# Mutating a minibinder against a Sphingobacterium receiver domain

The target is a response regulator receiver domain-containing protein from Sphingobacterium.

Target sequence: MKLAKRVRMVFADDSDIHHFYLSNLLPAFPNLELVHMAKDGKGLLSFLEQQADVPDVGIIDLHMPVLDGLSTTRELLQRYPRIRIYGFTSSSDAREKEMMLQAGMCKIYAKNELRELLAEIAACNG

Starting binder sequence: SREIERIVESLKRGGIPLPELKEDQKILDRYIAIVERDESLSKKQRDRARMHGKVLRNHVEFLIEIKEAELNQ

Folding the sequences together gives this model.
């Protein structure tokens, strides 16, 4: 039986309370490593340009200032085609969610589902 | 409200005692119930307030869970 692989992830969301909640949740998922928390898509992309290793997973807020979730997703997948991207949203708009899935997001979670999102990521081996 | 703002600030600081977390849970449950029944809110305003309350409630509930687990070690 193989041990769960460490999963390196980045998080982009403009809300301090979501950042604090994520920080409090992470110890419950010992195979997850949070590499960076960005406040918008541009900050996330700038961080990744400086990294030798690409993270395995991105958690991307659909609505961010400066560069939104759709634009960020398209750019990430163009540059890093193996990254898995999960959406993170307050919105229930089905059209918006469909656009994000078509752009290549793996799945979209509501902002009150952060624990469930981390559990999904932690259970994935690849 | 002032109570929700206080809860947000305490969650940012951390180190919240279990009795305070349990009181915060009650405050958040009441807040969500008020938001659900407040007919002066537009649908958009209600959805935003509901989600904010639910995020905070889940955060508080998680902290209660881990503190109670520590007591039962």
């Amino acid at each position: 039986m193989k041990l769960a692989k460490r999963v390196r992830m980045v998080f982009a969301d403009d809300s301090d309370i979501h950042h604090f909640y994520l920080s409090n949740l992470l110890p419950a998922f010992p195979n997850l490593e949070l590499v960076h928390m960005a406040k918008d898509g541009k900050g996330l992309l700038s961080f990744l340009e400086q990294q030798a290793d690409v993270p395995d997973v991105g958690i991307i807020d659909l609505h961010m200032p400066v560069l939104d979730g759709l634009s960020t997703t398209r750019e990430l997948l163009q540059r890093y085609p193996r990254i898995r991207i999960y959406g993170f949203t307050s919105s229930s708009d089905a059209r918006e969610k469909e656009m994000m899935l078509q752009a290549g997001m793996c799945k979209i979670y509501a902002k009150n589902e952060l624990r469930e999102l981390l559990a999904e990521i932690a259970a994935c081996n690849g | 409200s002032r109570e929700i703002e206080r809860i947000v600030e305490s969650l940012k600081r951390g180190g919240i005692p279990l009795p305070e977390l349990k009181e915060d849970q009650k405050i958040l449950d009441r807040y969500i119930a008020i938001v659900e029944r407040d007919e002066s809110l537009s649908k958009k305003q209600r959805d935003r307030a509901r989600m904010h309350g639910k995020v905070l409630r889940n955060h508080v509930e998680f902290l209660i869970e881990i503190k109670e687990a520590e007591l039962n070690q």

All structures here, and all judgments of whether a mutation strengthens, weakens or preserves binding, are computed rather than measured.

## The middle of helix 3 and its neighbor, helix 1

The first mutant is N58D/F62I, and its predicted outcome is a large loss of affinity relative to the starting sequence, which remains the working design. On binder helix 3, N58 lies against target Y21 and hydrogen bonds to the backbone of target N112. Aspartate keeps the packing but loses the bond, plausibly because it lacks the amide's donor group. Isoleucine at position 62 still meets target L25, but trades R115 for Y21. Either mutation could account for the loss.

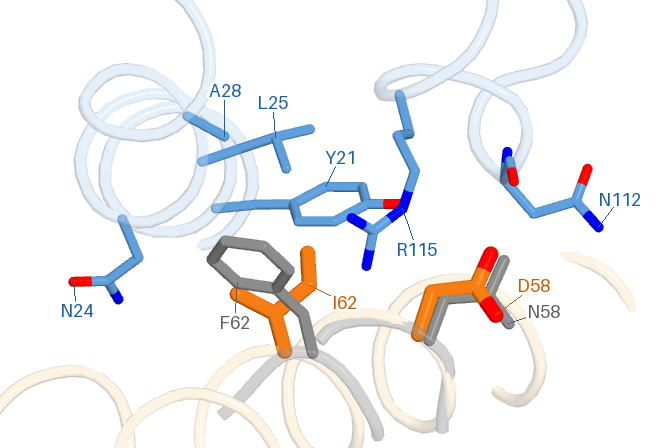
N58D/F62I near target Y21, L25, N112 and R115, with old side chains in gray, new ones in orange and target residues in blue. Here and below, any dashes link polar atoms that lie close in one sampled model; the text goes by what most predictions agree on, which may be fewer bonds.

Between the working design and the H59N mutant, the better predicted binder is the working design. Binder H59 rests against target F20 and Y21 and hydrogen bonds to N24. Asparagine preserves that bond and the Y21 contact but no longer reaches F20. Covering this aromatic surface appears to matter, and a new hydrogen bond from binder D47 to target S92 does not make up the difference.

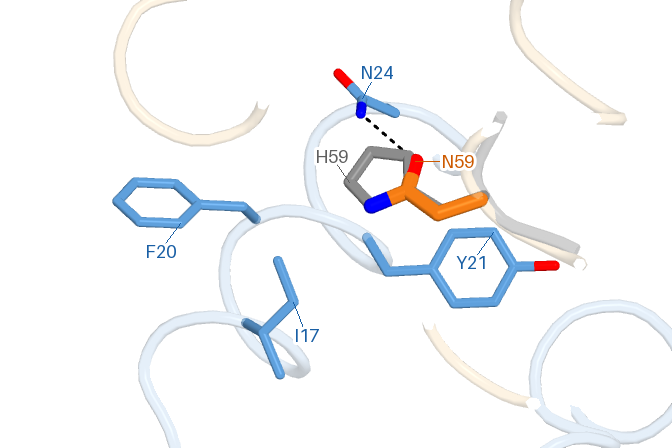
H59N beside target I17, F20, Y21 and N24.

Carrying K12P, the binder is expected to be far weaker than the working design. K12, on binder helix 1, lies against target F20, which proline only grazes. Proline also lacks the backbone NH used in helical hydrogen bonding, so it may distort the helix as well.

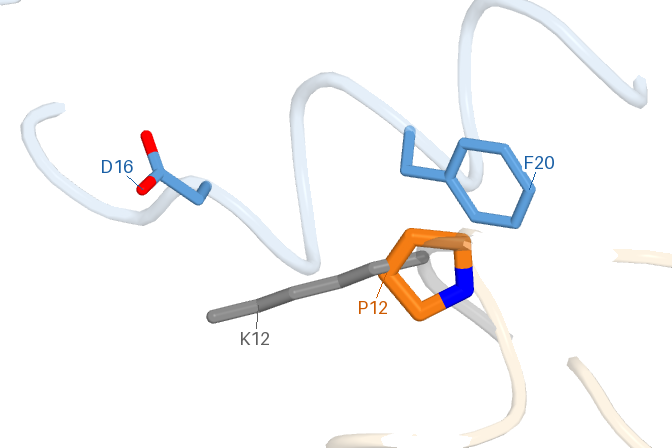
K12P beside target D16 and F20.

## The two ends of the helix 3 contact surface

Against the target, M51N/V55L makes for a worse predicted binder. Binder M51 spans target loop residues S90, K111 and N112, whereas the shorter asparagine reaches only S90 and bonds to its backbone. Leucine at position 55 retains target H18 and K111 but exchanges N112 for Y21. Elsewhere, binder V8 meets target I17, and binder D47 hydrogen bonds to target S92. Lost packing around the target's K111 and N112 may outweigh these gains, though the mutations' effects cannot be separated.

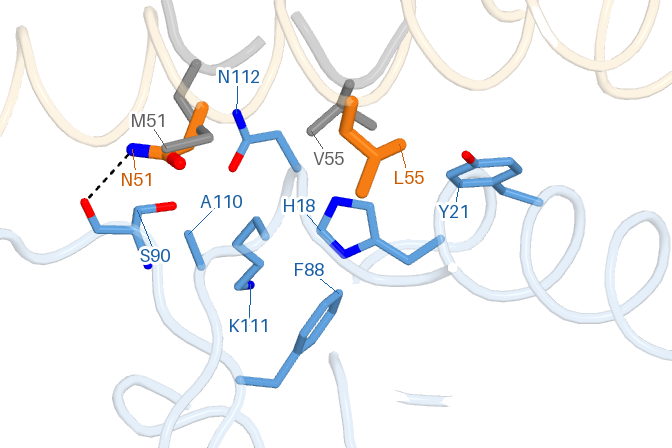
M51N/V55L among target H18, Y21, S90, K111 and N112.

The binder bearing E65M is predicted to engage the target less tightly than the working design does. E65, toward the far end of helix 3, forms a salt bridge with target R115. Methionine is long but uncharged and hardly meets the arginine, which suggests that length alone is not enough here.

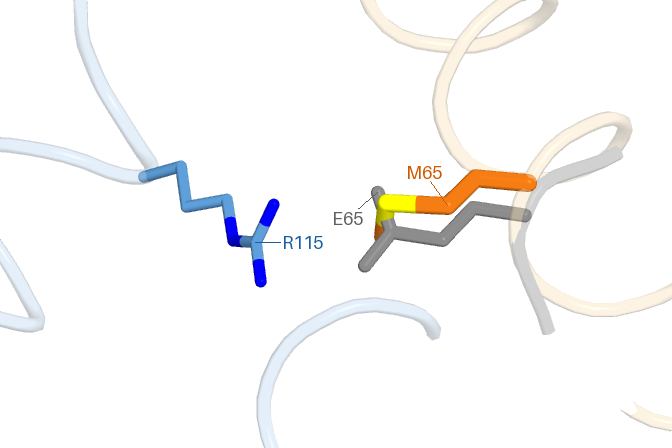
E65M opposite target R115.

For E65D, the predicted outcome is a loss of affinity. Aspartate keeps the negative charge but is one methylene shorter, and the salt bridge to target R115 gives way to a glancing contact. Binder F62 picks up target N24 without compensating. Together with E65M, this suggests that the position benefits from both charge and reach.

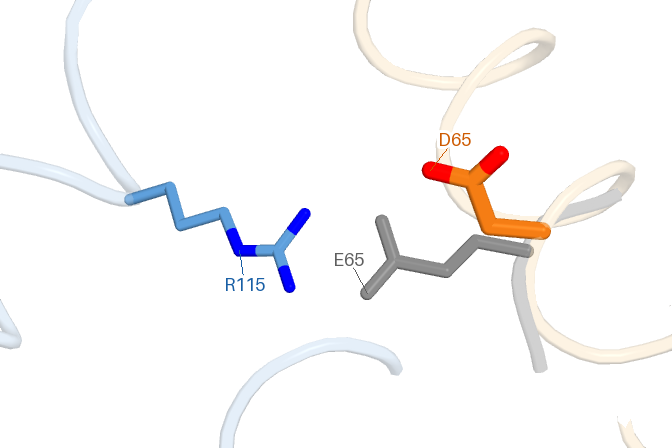
E65D opposite target R115.

Of the working design and the M51Y/E65S mutant, the working design is predicted to bind far better. The mutant cannot be placed reliably on the target, so its contacts offer no explanation. Serine cannot form the salt bridge with target R115, and a rigid tyrosine may fit poorly where methionine lay against target S90, K111 and N112, but these are arguments from chemistry alone.

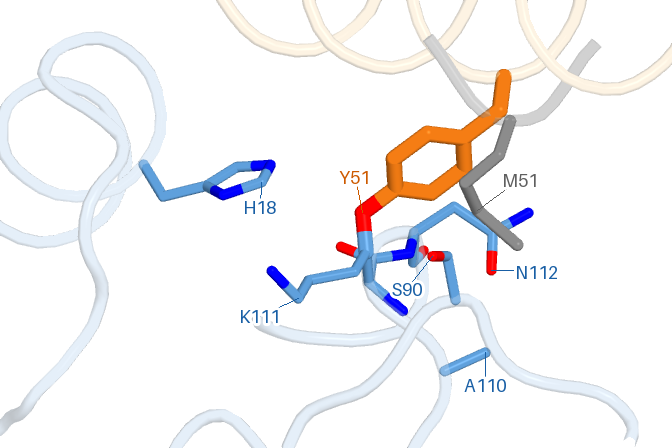
M51Y with target H18, S90, A110, K111 and N112.

## Around target F20, Y21 and L25

With K12W, the binder is expected to be much weaker than the working design. Tryptophan lies against target F20 just as lysine does, so the contacts do not explain the loss. One possibility is that lysine's positive charge and flexibility suit a site close to the acidic target residue D16.

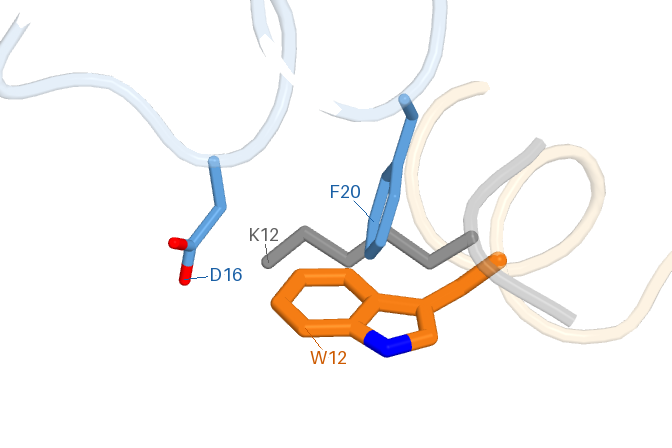
K12W beside target D16 and F20.

K54N/N58I makes for a far worse binder in the prediction. In the working design, K54 leans on target N112, while N58 bonds to that residue's backbone and touches target Y21. No trustworthy arrangement emerges for the mutant complex. Isoleucine cannot make a side-chain hydrogen bond and asparagine is shorter than lysine, so either mutation might loosen the hold on N112.

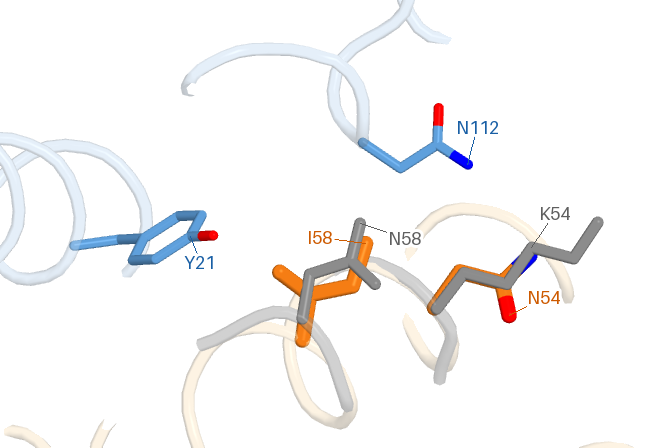
K54N/N58I with target Y21 and N112.

The H59S mutant is predicted to hold the target far less tightly than the working design does. Its placement is too uncertain for new contacts to be read. Serine is probably too small to cover target F20 and Y21 as histidine does, an interpretation that fits the milder loss with the intermediate-sized asparagine.

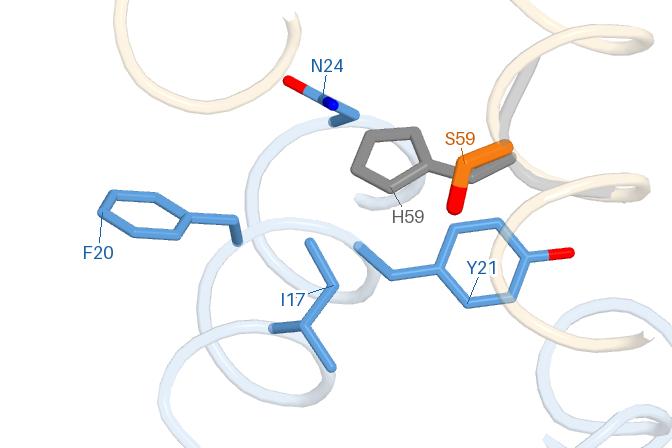
H59S with target I17, F20, Y21 and N24.

The computed result of F62V/E65D is a loss of affinity. Valine at position 62 keeps target L25 and adds N24, but gives up phenylalanine's packing against R115. Binder V55 gains contact with target Y21, while binder N58 loses its packing there and binder L56 leaves target I17. This time D65 does form a salt bridge with target R115. Aspartate can therefore reach in some settings, but the bridge apparently cannot offset the rearranged packing.

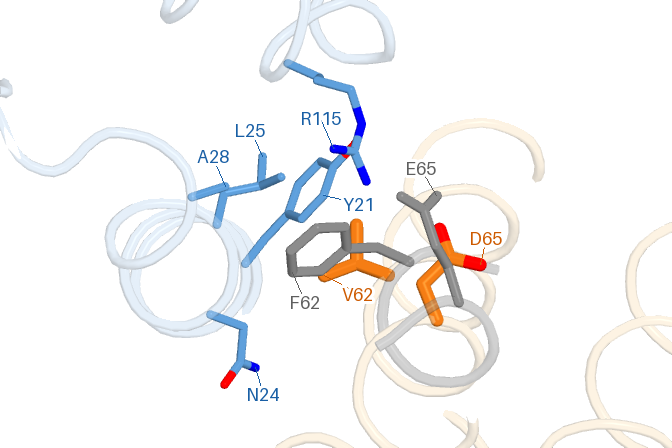
F62V/E65D near target Y21, N24, L25 and R115.

## The rim near target S92 and the patch around I17

Between the working design and the D29E/D47L mutant, the better predicted binder is the mutant. Position 29, on binder helix 2, makes no lasting contact with the target as either acid. D47, on helix 3, has none either, and its leucine replacement only brushes target S92. The contacts thus leave the gain unexplained. Glutamate and leucine both favor helices more than aspartate does and may stabilize the binder's fold, but neither can be credited alone. Both mutations are carried forward into the new working design.

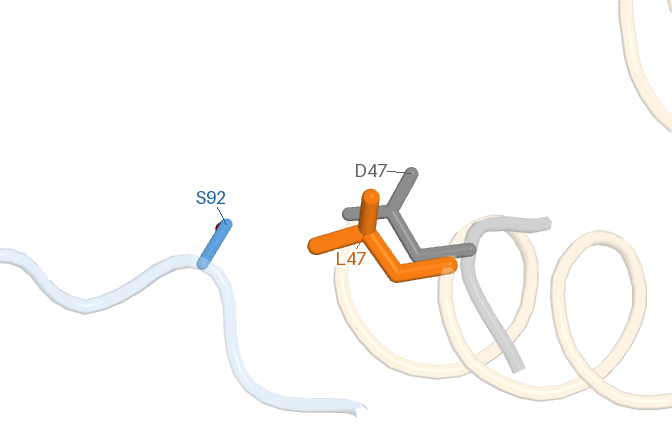
D47L near target S92.

Carrying L56M/I66A, the binder is expected to be far weaker than this new working design. Binder L56 rests against target I17, a contact that methionine fails to maintain. Position 66, also on helix 3, has no persistent contact with the target before or after. The loss could come from uncovering I17, from poorer packing within the binder around the small alanine, or from both.

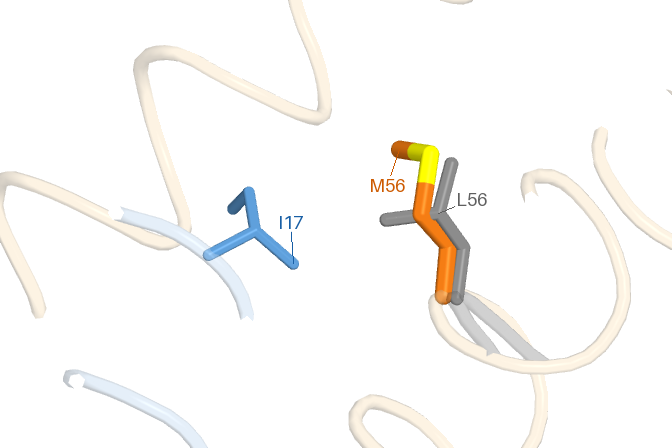
L56M near target I17.

Against the target, K12Y makes for a much worse predicted binder. Tyrosine keeps the contact with target F20, adds packing against D16 and I17, and hydrogen bonds to the I17 backbone. Meanwhile binder L63, which touches target N24 in the current working design, loses that contact. The richer local contacts do not explain such a decline. As with proline and tryptophan, removal of lysine's charge may contribute.

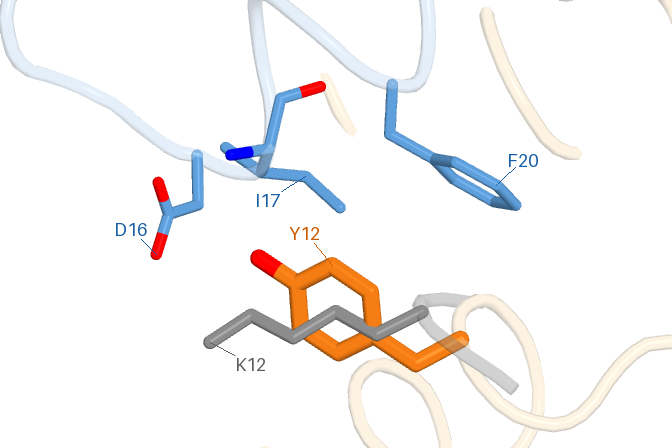
K12Y beside target D16, I17 and F20.

## Helix 3 opposite target Y21 and N24

The binder bearing F62T/L63R is modelled as engaging the target far less tightly than the working design does. Threonine touches target Y21 and hydrogen bonds to R115, but gives up phenylalanine's packing against L25 and R115. Arginine at position 63 still meets target N24. Every mutant that shrinks F62 fares worse, which suggests that the large ring is useful, although each also carries a second mutation.

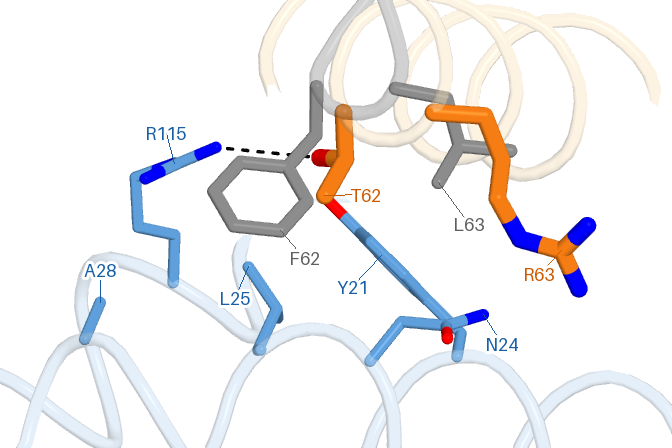
F62T/L63R near target Y21, N24, L25 and R115.

For N58S, the prediction is essentially no change in affinity, and the working design keeps N58. Serine preserves the packing against target Y21 and the hydrogen bond to the backbone of target N112, and adds a backbone hydrogen bond to Y21. A small hydrogen bond donor seems sufficient here. The aspartate and isoleucine of the earlier double mutants both lack such a side-chain group.

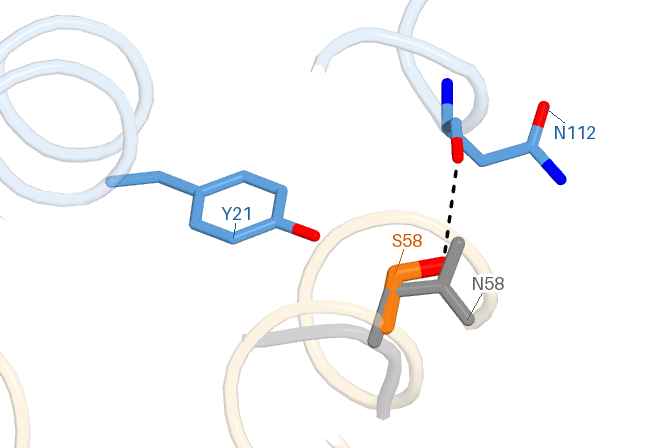
N58S with target Y21 and N112.

Of the working design and the H59F mutant, the mutant is predicted to bind far better. Phenylalanine gives up histidine's hydrogen bond to target N24 but lies against that residue, keeps F20 and Y21, and extends to I17. Binder L63 loses its contact with target N24. The likely explanation is that a larger, nonpolar ring better complements this mostly hydrophobic patch. That fits the whole series at position 59, which improves from serine through asparagine and histidine to phenylalanine. H59F joins the working design.

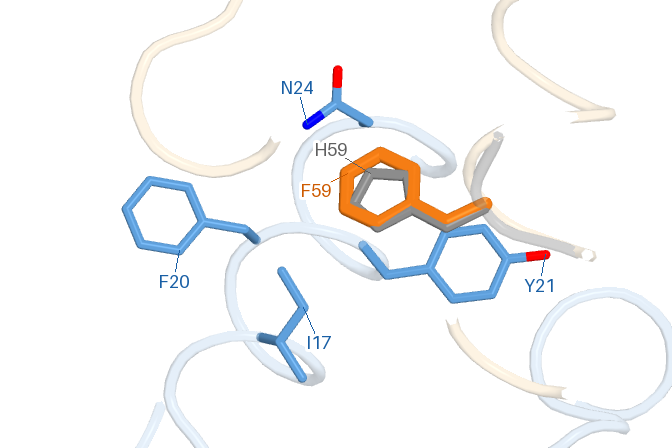
H59F beside target I17, F20, Y21 and N24.

## The whole interface

The best design overall is D29E/D47L/H59F. It is predicted to bind far better than the starting design, and its interface is modelled with confidence.

Final binder sequence: SREIERIVESLKRGGIPLPELKEDQKILERYIAIVERDESLSKKQRLRARMHGKVLRNFVEFLIEIKEAELNQ

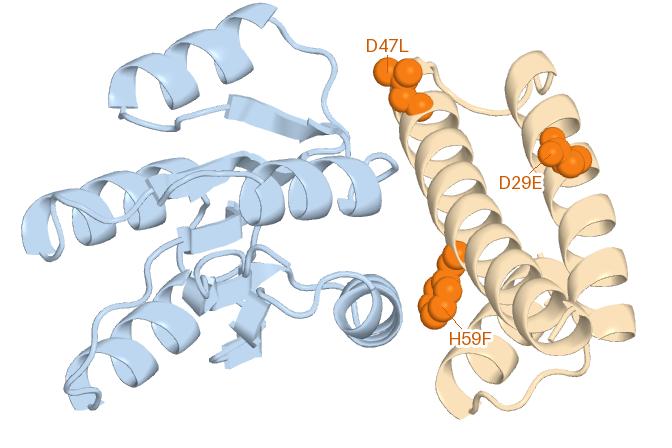
The final complex, with the target in pale blue, the binder in pale orange and the side chains that differ from the start as orange spheres.

The predictions favor a binder that covers the target's I17, F20 and Y21 with nonpolar side chains. The clearest preference is for phenylalanine at binder position 59, accompanied by L11 and L56 against target I17. Farther along helix 3, they favor keeping the large ring of F62 against target L25 and R115. At the other end, they favor M51, K54 and V55 against the target loop bearing N112. Support for positions 51, 54, 55, 56 and 62 comes from double mutants, and L11 is untested.

Around this packing, the predictions favor specific polar residues. Binder position 58 takes a small donor, asparagine or serine, for the backbone of target N112. Position 65 does best with glutamate opposite target R115. Position 12 does best with lysine, which lies against target F20 and, in the final model, forms a salt bridge with target D16. Outside the main contact surface, E29 and L47 are favored when introduced together.

The changes to avoid, according to these predictions, are small polar residues at 59, proline or large aromatics at 12, and a shorter or uncharged side chain at 65. Shrinking F62 also looks risky. On the target's hydrophobic patch, the predictions favor broad nonpolar coverage even at the cost of a hydrogen bond.